# Fitting a nanobody to an NDRG family protein

The surface this nanobody covers is mostly helical, edged with loops, and mixes aspartates and glutamates with aromatic and aliphatic side chains. It belongs to an NDRG family protein from Erysipelotrichaceae. All the structures and outcomes here are model predictions, with no experimental testing behind them.

Target sequence: MSSNLKNKIKLYFDQNWYDETIPDEVRERYDDEFESIIKEYKWNNVYPVLKDILINDCNDEASIVNWCHHFWDYALIYEYKVPNPEMLVAYLYSKVDIVNNSDAFDILDTIAISVLPINLMETPCYAANADPKIQHRIEDLKSGKIQF

Starting nanobody: QVQLQESGGGLVQAGGSLRLSCAASGRTSGVYTYGWFRKAPGKEREFVAAIRWRSGRTYYADSVKGRFAFSRDNAKNTVYLQMNSLKPEDTAVYYCVASNLRTMKTDLERAYAYWGQGTQVTVSS

A model of the two together, with the target as the first chain:
């Protein structure tokens, strides 16, 4: 079950790499395909596999950014529960150089806005990577004091 | 990282027309979808319309189909909502919204990270 699901998700990610030139009709089919995986296997079984892929199989910044685009484009919209969202956000910021990669900044900022308990409509200057709580977690992850 | 400034709201008689504008600034190159939501007194915010930036493909709530037309001006980073045949039920604060998500689920409020401050539209009988 979990290894079959992991292989299916990895194949999906490999076939549907982020590409800004993809027509809207094709993107719509990709959305439907991923939703079908979640419907079949249920979110509580899908998320641990997505987390495993992020931690163990996304070995460079580009693969992490691609994971972010696929994962959050679908999961975030439907309010699927993300356990320990501050740790996920800190993990992503610990692995991605947002200073020199505006696409990475945009998707990480979107994830942070959506999963953290801060209403950015009421906090216009919020920056998740500057939040002291997030920064402390980033430092602890990089030093090995905590694990994601 | 995207700022949205609405304009064009106001008071209009039933059956009349208004054109809302929304000027986008900041990191607009990452925006895939612009939209409009509205909030009437005593009602939840509701989807009105969306436009996919690159294709120009538009989406409308059933309540406004055939009356509202969403368009864009790429050179000005501006989108427009032409509202015709206005009804008192269209009275609301209208919010311009923008999304940096690739999803085609354009009618979901949570898809939009960037919100303007709103412009009031009042349709009198």
């Amino acid at each position: 079950m979990s290894s079959n699901l992991k292989n299916k998700i990895k194949l999906y990610f490999d076939q549907n790499w982020y590409d800004e030139t993809i027509p809207d009709e094709v993107r719509e089919r990709y959305d439907d395909e991923f939703e079908s995986i979640i419907k079949e296997y249920k979110w509580n079984n899908v998320y641990p596999v997505l987390k495993d892929i992020l931690i163990n199989d996304c070995n460079d910044e580009a693969s992490i950014v691609n994971w972010c685009h696929h994962f959050w484009d679908y999961a975030l919209i439907y309010e699927y529960k993300v356990p320990n969202p501050e740790m996920l956000v800190a993990y992503l910021y610990s692995k991605v150089d947002i200073v020199n990669n505006s696409d990475a900044f945009d998707i990480l900022d979107t994830i942070a806005i959506s999963v953290l308990p801060i209403n950015l409509m009421e906090t216009p200057c919020y920056a998740a990577n500057a939040d002291p709580k997030i920064q402390h977690r980033i430092e602890d992850l990089k030093s090995g004091k905590i694990q994601f | 990282q995207v700022q949205l400034q609405e304009s064009g709201g106001g008071l209009v008689q039933a059956g009349g027309s208004l054109r809302l504008s929304c000027a986008a600034s900041g990191r607009t190159s990452g925006v895939y979808t612009y939209g409009w939501f509205r909030k009437a007194p005593g009602k939840e915010r509701e989807f009105v319309a969306a436009i996919r930036w690159r294709s120009g493909r538009t989406y409308y709530a059933d309540s406004v189909k055939g009356r509202f037309a969403f368009s864009r001006d790429n050179a000005k980073n501006t989108v427009y909502l032409q509202m015709n045949s206005l009804k008192p039920e269209d009275t609301a604060v209208y919010y311009c919204v923008a999304s940096n998500l690739r999803t085609m689920k354009t009618d979901l409020e949570r898809a939009y990270a960037y919100w303007g401050q709103g412009t009031q539209v009042t349709v009198s009988s």

Numbering is sequential along each chain, not by an antibody scheme. Replacements are always in the nanobody, and each mutant is built on and compared with the best design so far.

## Asparagine 100 to leucine, lysine 105 to arginine

Both positions lie in CDR3. The starting design has no reliable pose, so neither has known contacts. Checked in silico, the pair looks like a wash. The pose stays uncertain, and the starting design is kept.

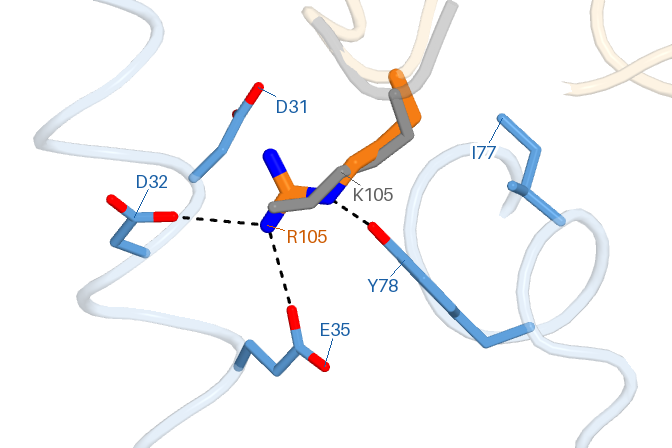
Lysine 105 to arginine with target Asp31, Ile77 and Tyr78; old side chains are gray, new ones orange and target residues blue. Dashes in these pictures mark polar contacts in a single prediction; only those that persist from model to model count as bonds in the text.

## Asparagine 100 to leucine, lysine 105 to leucine

The same unplaced residues both become hydrophobic. Binding-wise, this mutant is predicted to be impaired, again without a dependable pose. It differs from the previous mutant only at 105, suggesting that positive charge there suits this acidic target.

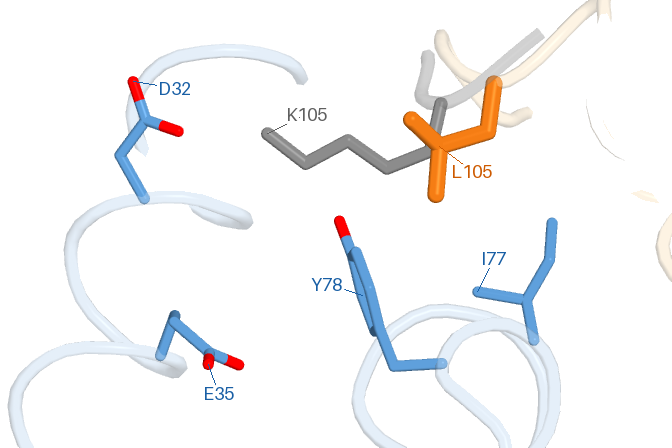
Lysine 105 to leucine with target Asp32, Glu35 and Ile77.

## Lysine 105 to arginine, arginine 110 to alanine

Neither CDR3 residue has an established partner. The computed result is weaker binding. Removing a long, charged side chain may hurt, but there is no trustworthy pose to confirm it.

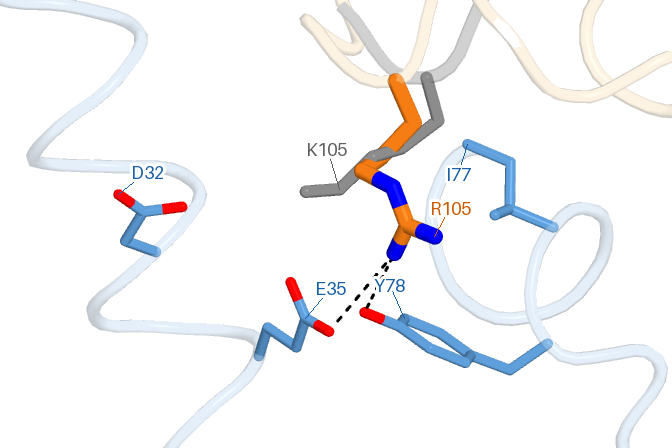
Lysine 105 to arginine with target Asp32, Glu35 and Tyr78.

## Threonine 103 to asparagine, methionine 104 to leucine, alanine 111 to threonine

These CDR3 residues also lack known contacts. In silico, the combination looks like a downgrade. The binder remains unplaced, leaving the cause open.

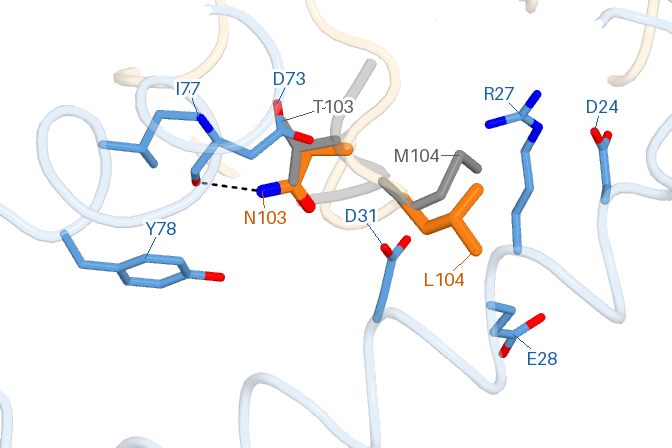
Threonine 103 to asparagine and methionine 104 to leucine with target Asp24, Glu28 and Asp73.

## Arginine 57 to histidine, asparagine 100 to tyrosine, threonine 103 to lysine

Arg57 is in CDR2 and, like the CDR3 pair, has no assignable partner. Predicted binding is impaired. No credible pose emerges to explain why, and the starting design still stands.

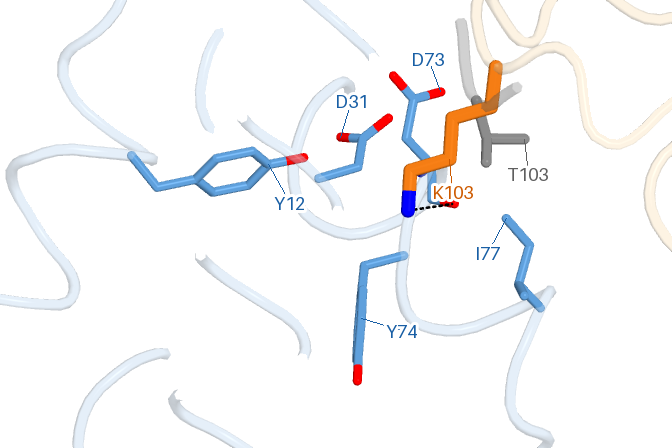
Threonine 103 to lysine with target Asp31, Asp73 and Tyr74.

## Tyrosine 59 to arginine, leucine 101 to valine

Tyr59 in CDR2 and Leu101 in CDR3 have no defined contacts. Computed binding is tighter, making this the best design so far.

A pose now emerges, with Val101 against target Trp72 and Arg59 making no lasting contact. The compact valine may fit the aromatic ring better, while arginine could add long-range attraction. Their contributions cannot be separated.

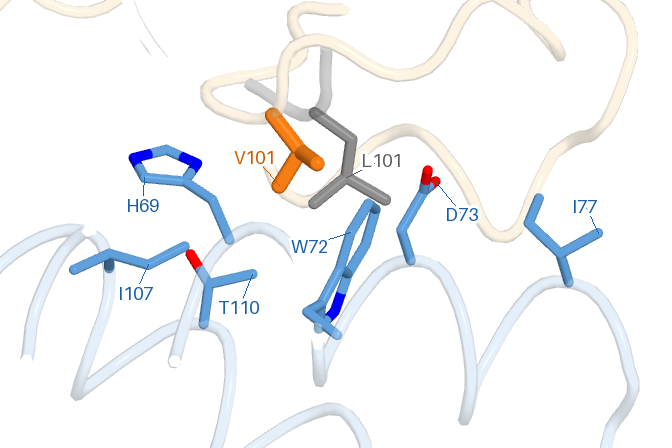
Leucine 101 to valine with target His69, Trp72 and Ile107.

## Tyrosine 32 to methionine, tyrosine 114 to glutamate

Tyr32 in CDR1 has no persistent partner, while Tyr114 in CDR3 rests on target Cys125. The in silico check points to a downgrade. The pose becomes unreliable, possibly because an aromatic contact gives way to a negative charge facing an acidic protein.

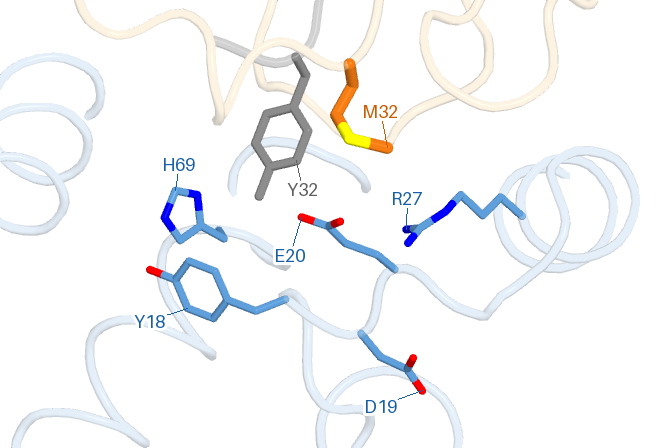
Tyrosine 32 to methionine with target Tyr18, Glu20 and His69.

## Asparagine 100 to aspartate, tyrosine 114 to arginine

Asn100 hydrogen-bonds to target Thr110 and the backbone of target Asp106, and Tyr114 touches target Cys125. Binding is predicted to suffer, and the pose is uncertain. Aspartate cannot donate hydrogen bonds as asparagine does and may repel Asp106, though losing Tyr114 could also matter.

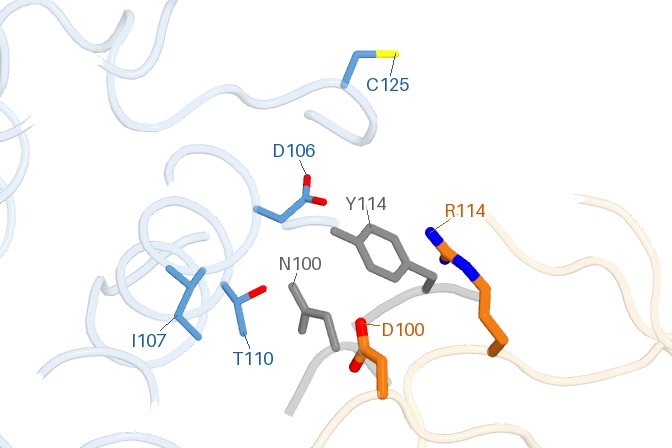
Asparagine 100 to aspartate and tyrosine 114 to arginine with target Asp106, Thr110 and Cys125.

## Arginine 27 to tyrosine, tyrosine 32 to tryptophan

In CDR1, Arg27 forms a salt bridge with target Asp106, lies against target Ser102 and hydrogen-bonds to its backbone. Tyr32 has no regular contact. Binding computes as weaker, with no settled pose. The lost charge pair is a plausible cause, as is tryptophan's bulk.

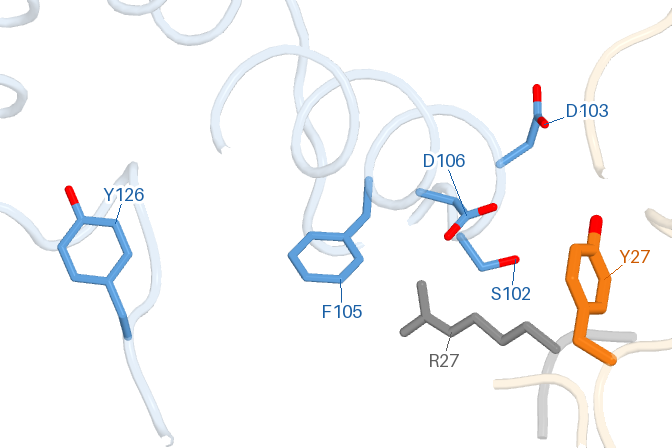
Arginine 27 to tyrosine with target Ser102, Phe105 and Asp106.

## Threonine 103 to leucine, tyrosine 112 to tryptophan

Thr103 hydrogen-bonds to target Asp73, while Tyr112, also in CDR3, makes no consistent contact. In silico, this looks like a step down. The pose is in doubt, perhaps because leucine has no hydroxyl to offer the carboxylate.

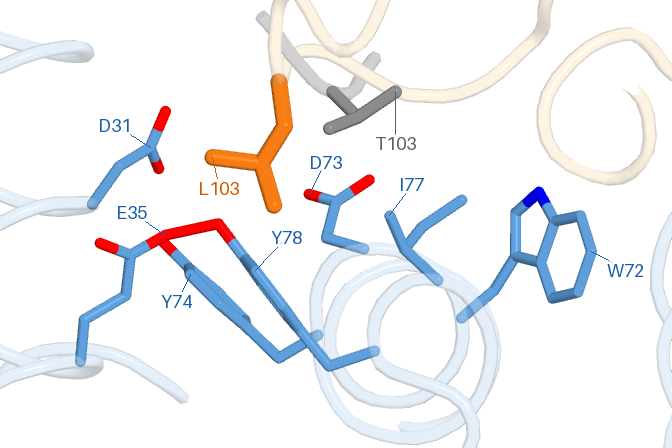
Threonine 103 to leucine with target Trp72, Asp73 and Ile77.

## Tyrosine 32 to phenylalanine, serine 55 to proline, valine 101 to glutamate

Tyr32 has no stable partner, Ser55 in CDR2 grazes target Asp24, and Val101 sits on target Trp72. Binding-wise, the prediction is a loss, and the binder cannot be placed reliably. Glutamate probably suits this hydrophobic spot poorly, although proline could also distort CDR2.

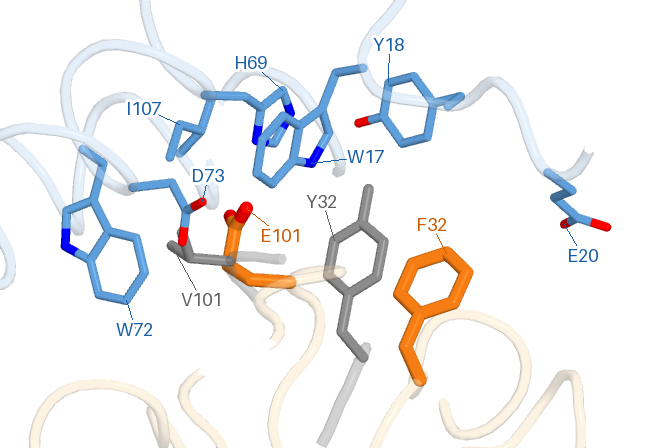
Valine 101 to glutamate and tyrosine 32 to phenylalanine with target Tyr18, Trp72 and Asp73.

## Methionine 104 to leucine, alanine 113 to arginine

Met104 lies across target Asp24, Arg27 and Glu28, while Ala113 in CDR3 has no steady partner. Computed binding is far tighter, and this becomes the best design so far.

Leu104 keeps the Asp24 and Glu28 contacts. Arg113 forms a salt bridge with target Asp109 and leans on target Ile113. Elsewhere, binder Arg102 pairs with target Glu20, and binder Lys105 gains a salt bridge and backbone hydrogen bond to target Asp73. The added charge pairing is an appealing explanation, but neither replacement is tested alone.

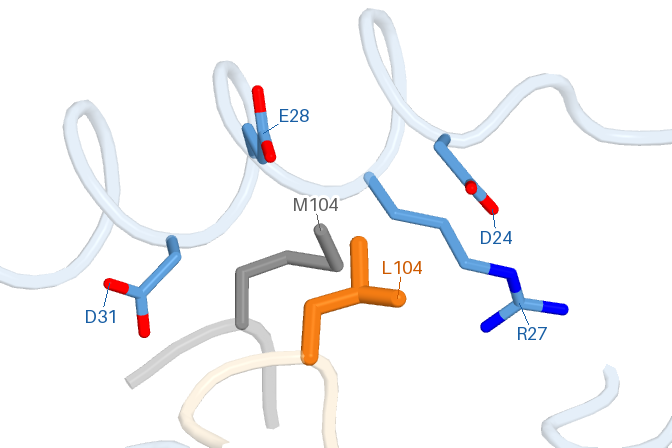
Methionine 104 to leucine with target Asp24, Arg27 and Glu28.

## Arginine 57 to lysine, leucine 104 to lysine, arginine 110 to phenylalanine

Arg57 pairs with target Asp24, and Leu104 touches target Asp24 and Glu28. Arg110 lies on target Ile77 and Glu79 and hydrogen-bonds to the backbone of target Leu76 and Ile77. Checked in silico, the set looks like a downgrade.

Lys57 loses contact, and Phe110 packs broadly from target Trp72 to Ser114 without those hydrogen bonds. Lys104 swings to target Asp31 and Asp73, while binder Lys105 loses its Asp31 salt bridge and Asp73 backbone bond, and Thr103 loses its Asp73 bond. The new lysine seems to compete with its neighbours.

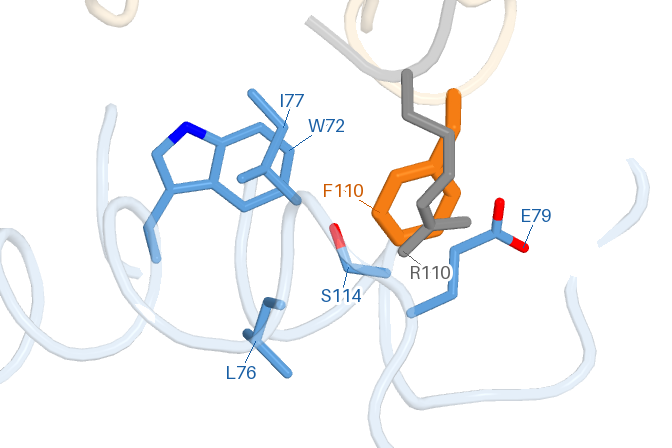
Arginine 110 to phenylalanine with target Trp72, Ile77 and Glu79.

## Glycine 30 to proline, tyrosine 32 to serine, arginine 52 to asparagine

In CDR1, Gly30 skims target Asp106 and Tyr32 now brushes target Tyr18. Arg52 in CDR2 forms a salt bridge with target Asp24. Predicted binding is impaired.

Pro30 still only skims Asp106, Ser32 and Asn52 have no lasting contacts, and binder Arg27 stops packing against target Ser102. A reshaped CDR1, the missing salt bridge or both could be responsible.

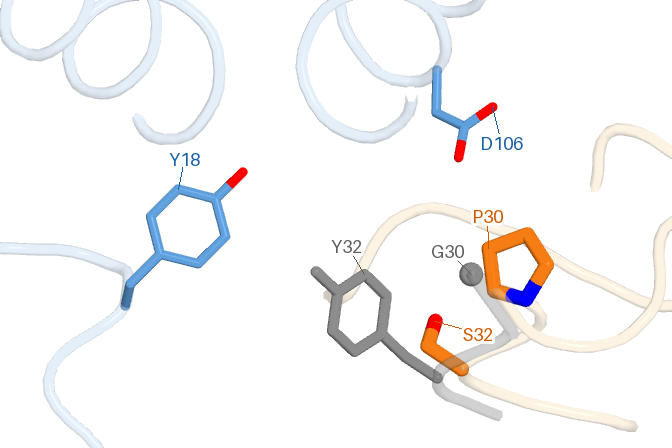
Glycine 30 to proline and tyrosine 32 to serine with target Tyr18 and Asp106.

## Leucine 104 to aspartate, alanine 111 to glutamine

Leu104 rests on target Asp24 and Glu28, and Ala111 just reaches target Ile77. Binding computes as far weaker.

Asp104 still touches Glu28 but puts its charge close to Asp24, making repulsion the likely problem. Gln111 only grazes target Trp72 and Ile77. Binder Thr103 and Arg110 gain contacts, but Arg102 loses its salt bridge, and Lys105 and Arg110 lose hydrogen bonds to the target backbone.

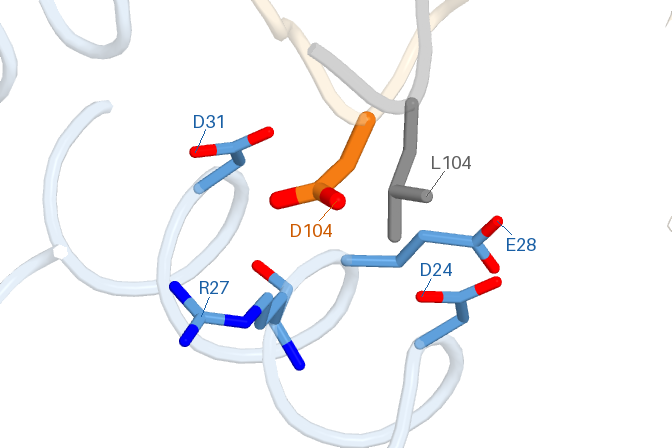
Leucine 104 to aspartate with target Asp24, Glu28 and Asp31.

## Asparagine 100 to arginine, arginine 110 to methionine

Asn100 now simply touches target Asp106. Arg110 has its backbone hydrogen bonds and lies on target Ile77 and Glu79. In silico, this looks like an upgrade, and it becomes the best design so far.

Arg100 adds a salt bridge to Asp106, a plausible source of the gain. Met110 gives up the hydrogen bonds but packs against target Ile77, Glu79 and Ser114. Binder Val101, Thr103 and Leu108 gain packing on target Asp106, Trp72 and Tyr78 respectively, while binder Arg102 lets go of Glu20 and binder Arg27 stops packing on Ser102.

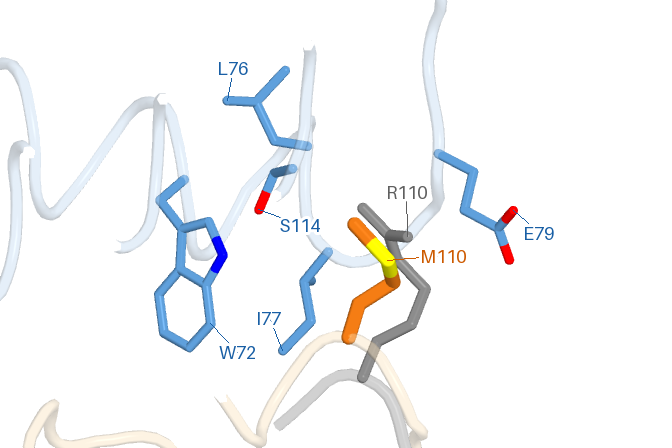
Arginine 110 to methionine with target Ile77, Glu79 and Ser114.

## Arginine 52 to serine, arginine 57 to histidine, methionine 110 to lysine

Both CDR2 arginines form salt bridges with target Asp24, and Met110 lies on target Ile77, Glu79 and Ser114. Binding-wise, the mutant is predicted to be improved, and it is carried forward.

Ser52 and His57 make no steady contact. Lys110 stays on Ile77 and Glu79, and binder Lys105 gains packing against target Asp73. Lysine may suit the acidic surroundings, but the contacts do not really explain the gain.

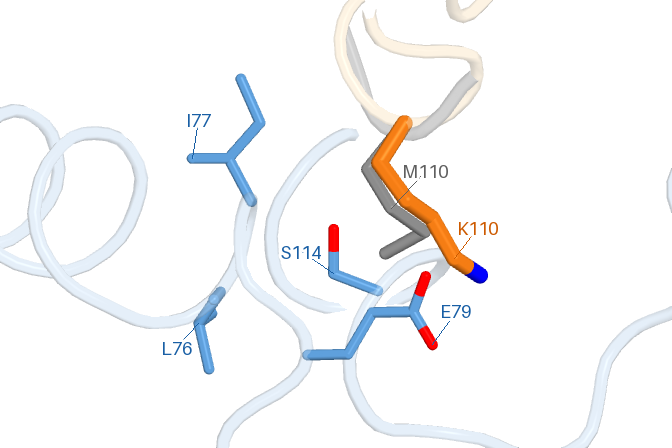
Methionine 110 to lysine with target Ile77, Glu79 and Ser114.

## What this target wants from a binder

That last mutant is the best overall, with a confidently modelled interface and far better predicted binding than the start. It carries Ser52, His57, Arg59, Arg100, Val101, Leu104, Lys110 and Arg113.

Final nanobody: QVQLQESGGGLVQAGGSLRLSCAASGRTSGVYTYGWFRKAPGKEREFVAAISWRSGHTRYADSVKGRFAFSRDNAKNTVYLQMNSLKPEDTAVYYCVASRVRTLKTDLEKAYRYWGQGTQVTVSS

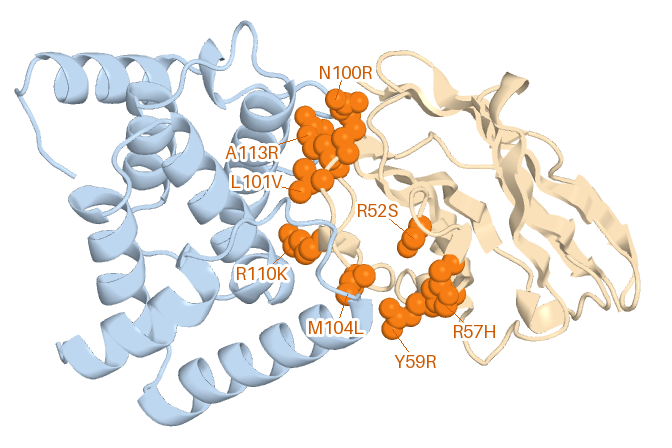
The final complex, with the target pale blue, the binder pale orange and side chains that differ from the start as orange spheres.

The predictions favor an interface carried by CDR3, with positive charges matched to particular target acids: Arg100 to Asp106, Lys105 to Asp31 and Asp73, and Arg113 to Asp109. Between them, they favor compact Val101 against target Trp72 and Ile107, the Thr103 hydroxyl for target Asp73, and uncharged Leu104 over target Asp24 and Glu28. Leu108 and the long Lys110 side chain cover target Ile77. Outside CDR3, binder Arg27 hydrogen-bonds to target Ser102, and framework residues meet target Phe105 and Met121.

The predictions disfavor acidic replacements at 100, 101, 104 and 114, though each comes with other changes. Positive charge is not always helpful either: lysine at 104 appears to displace its neighbours, and the CDR2 salt bridges to Asp24 look dispensable in the final design.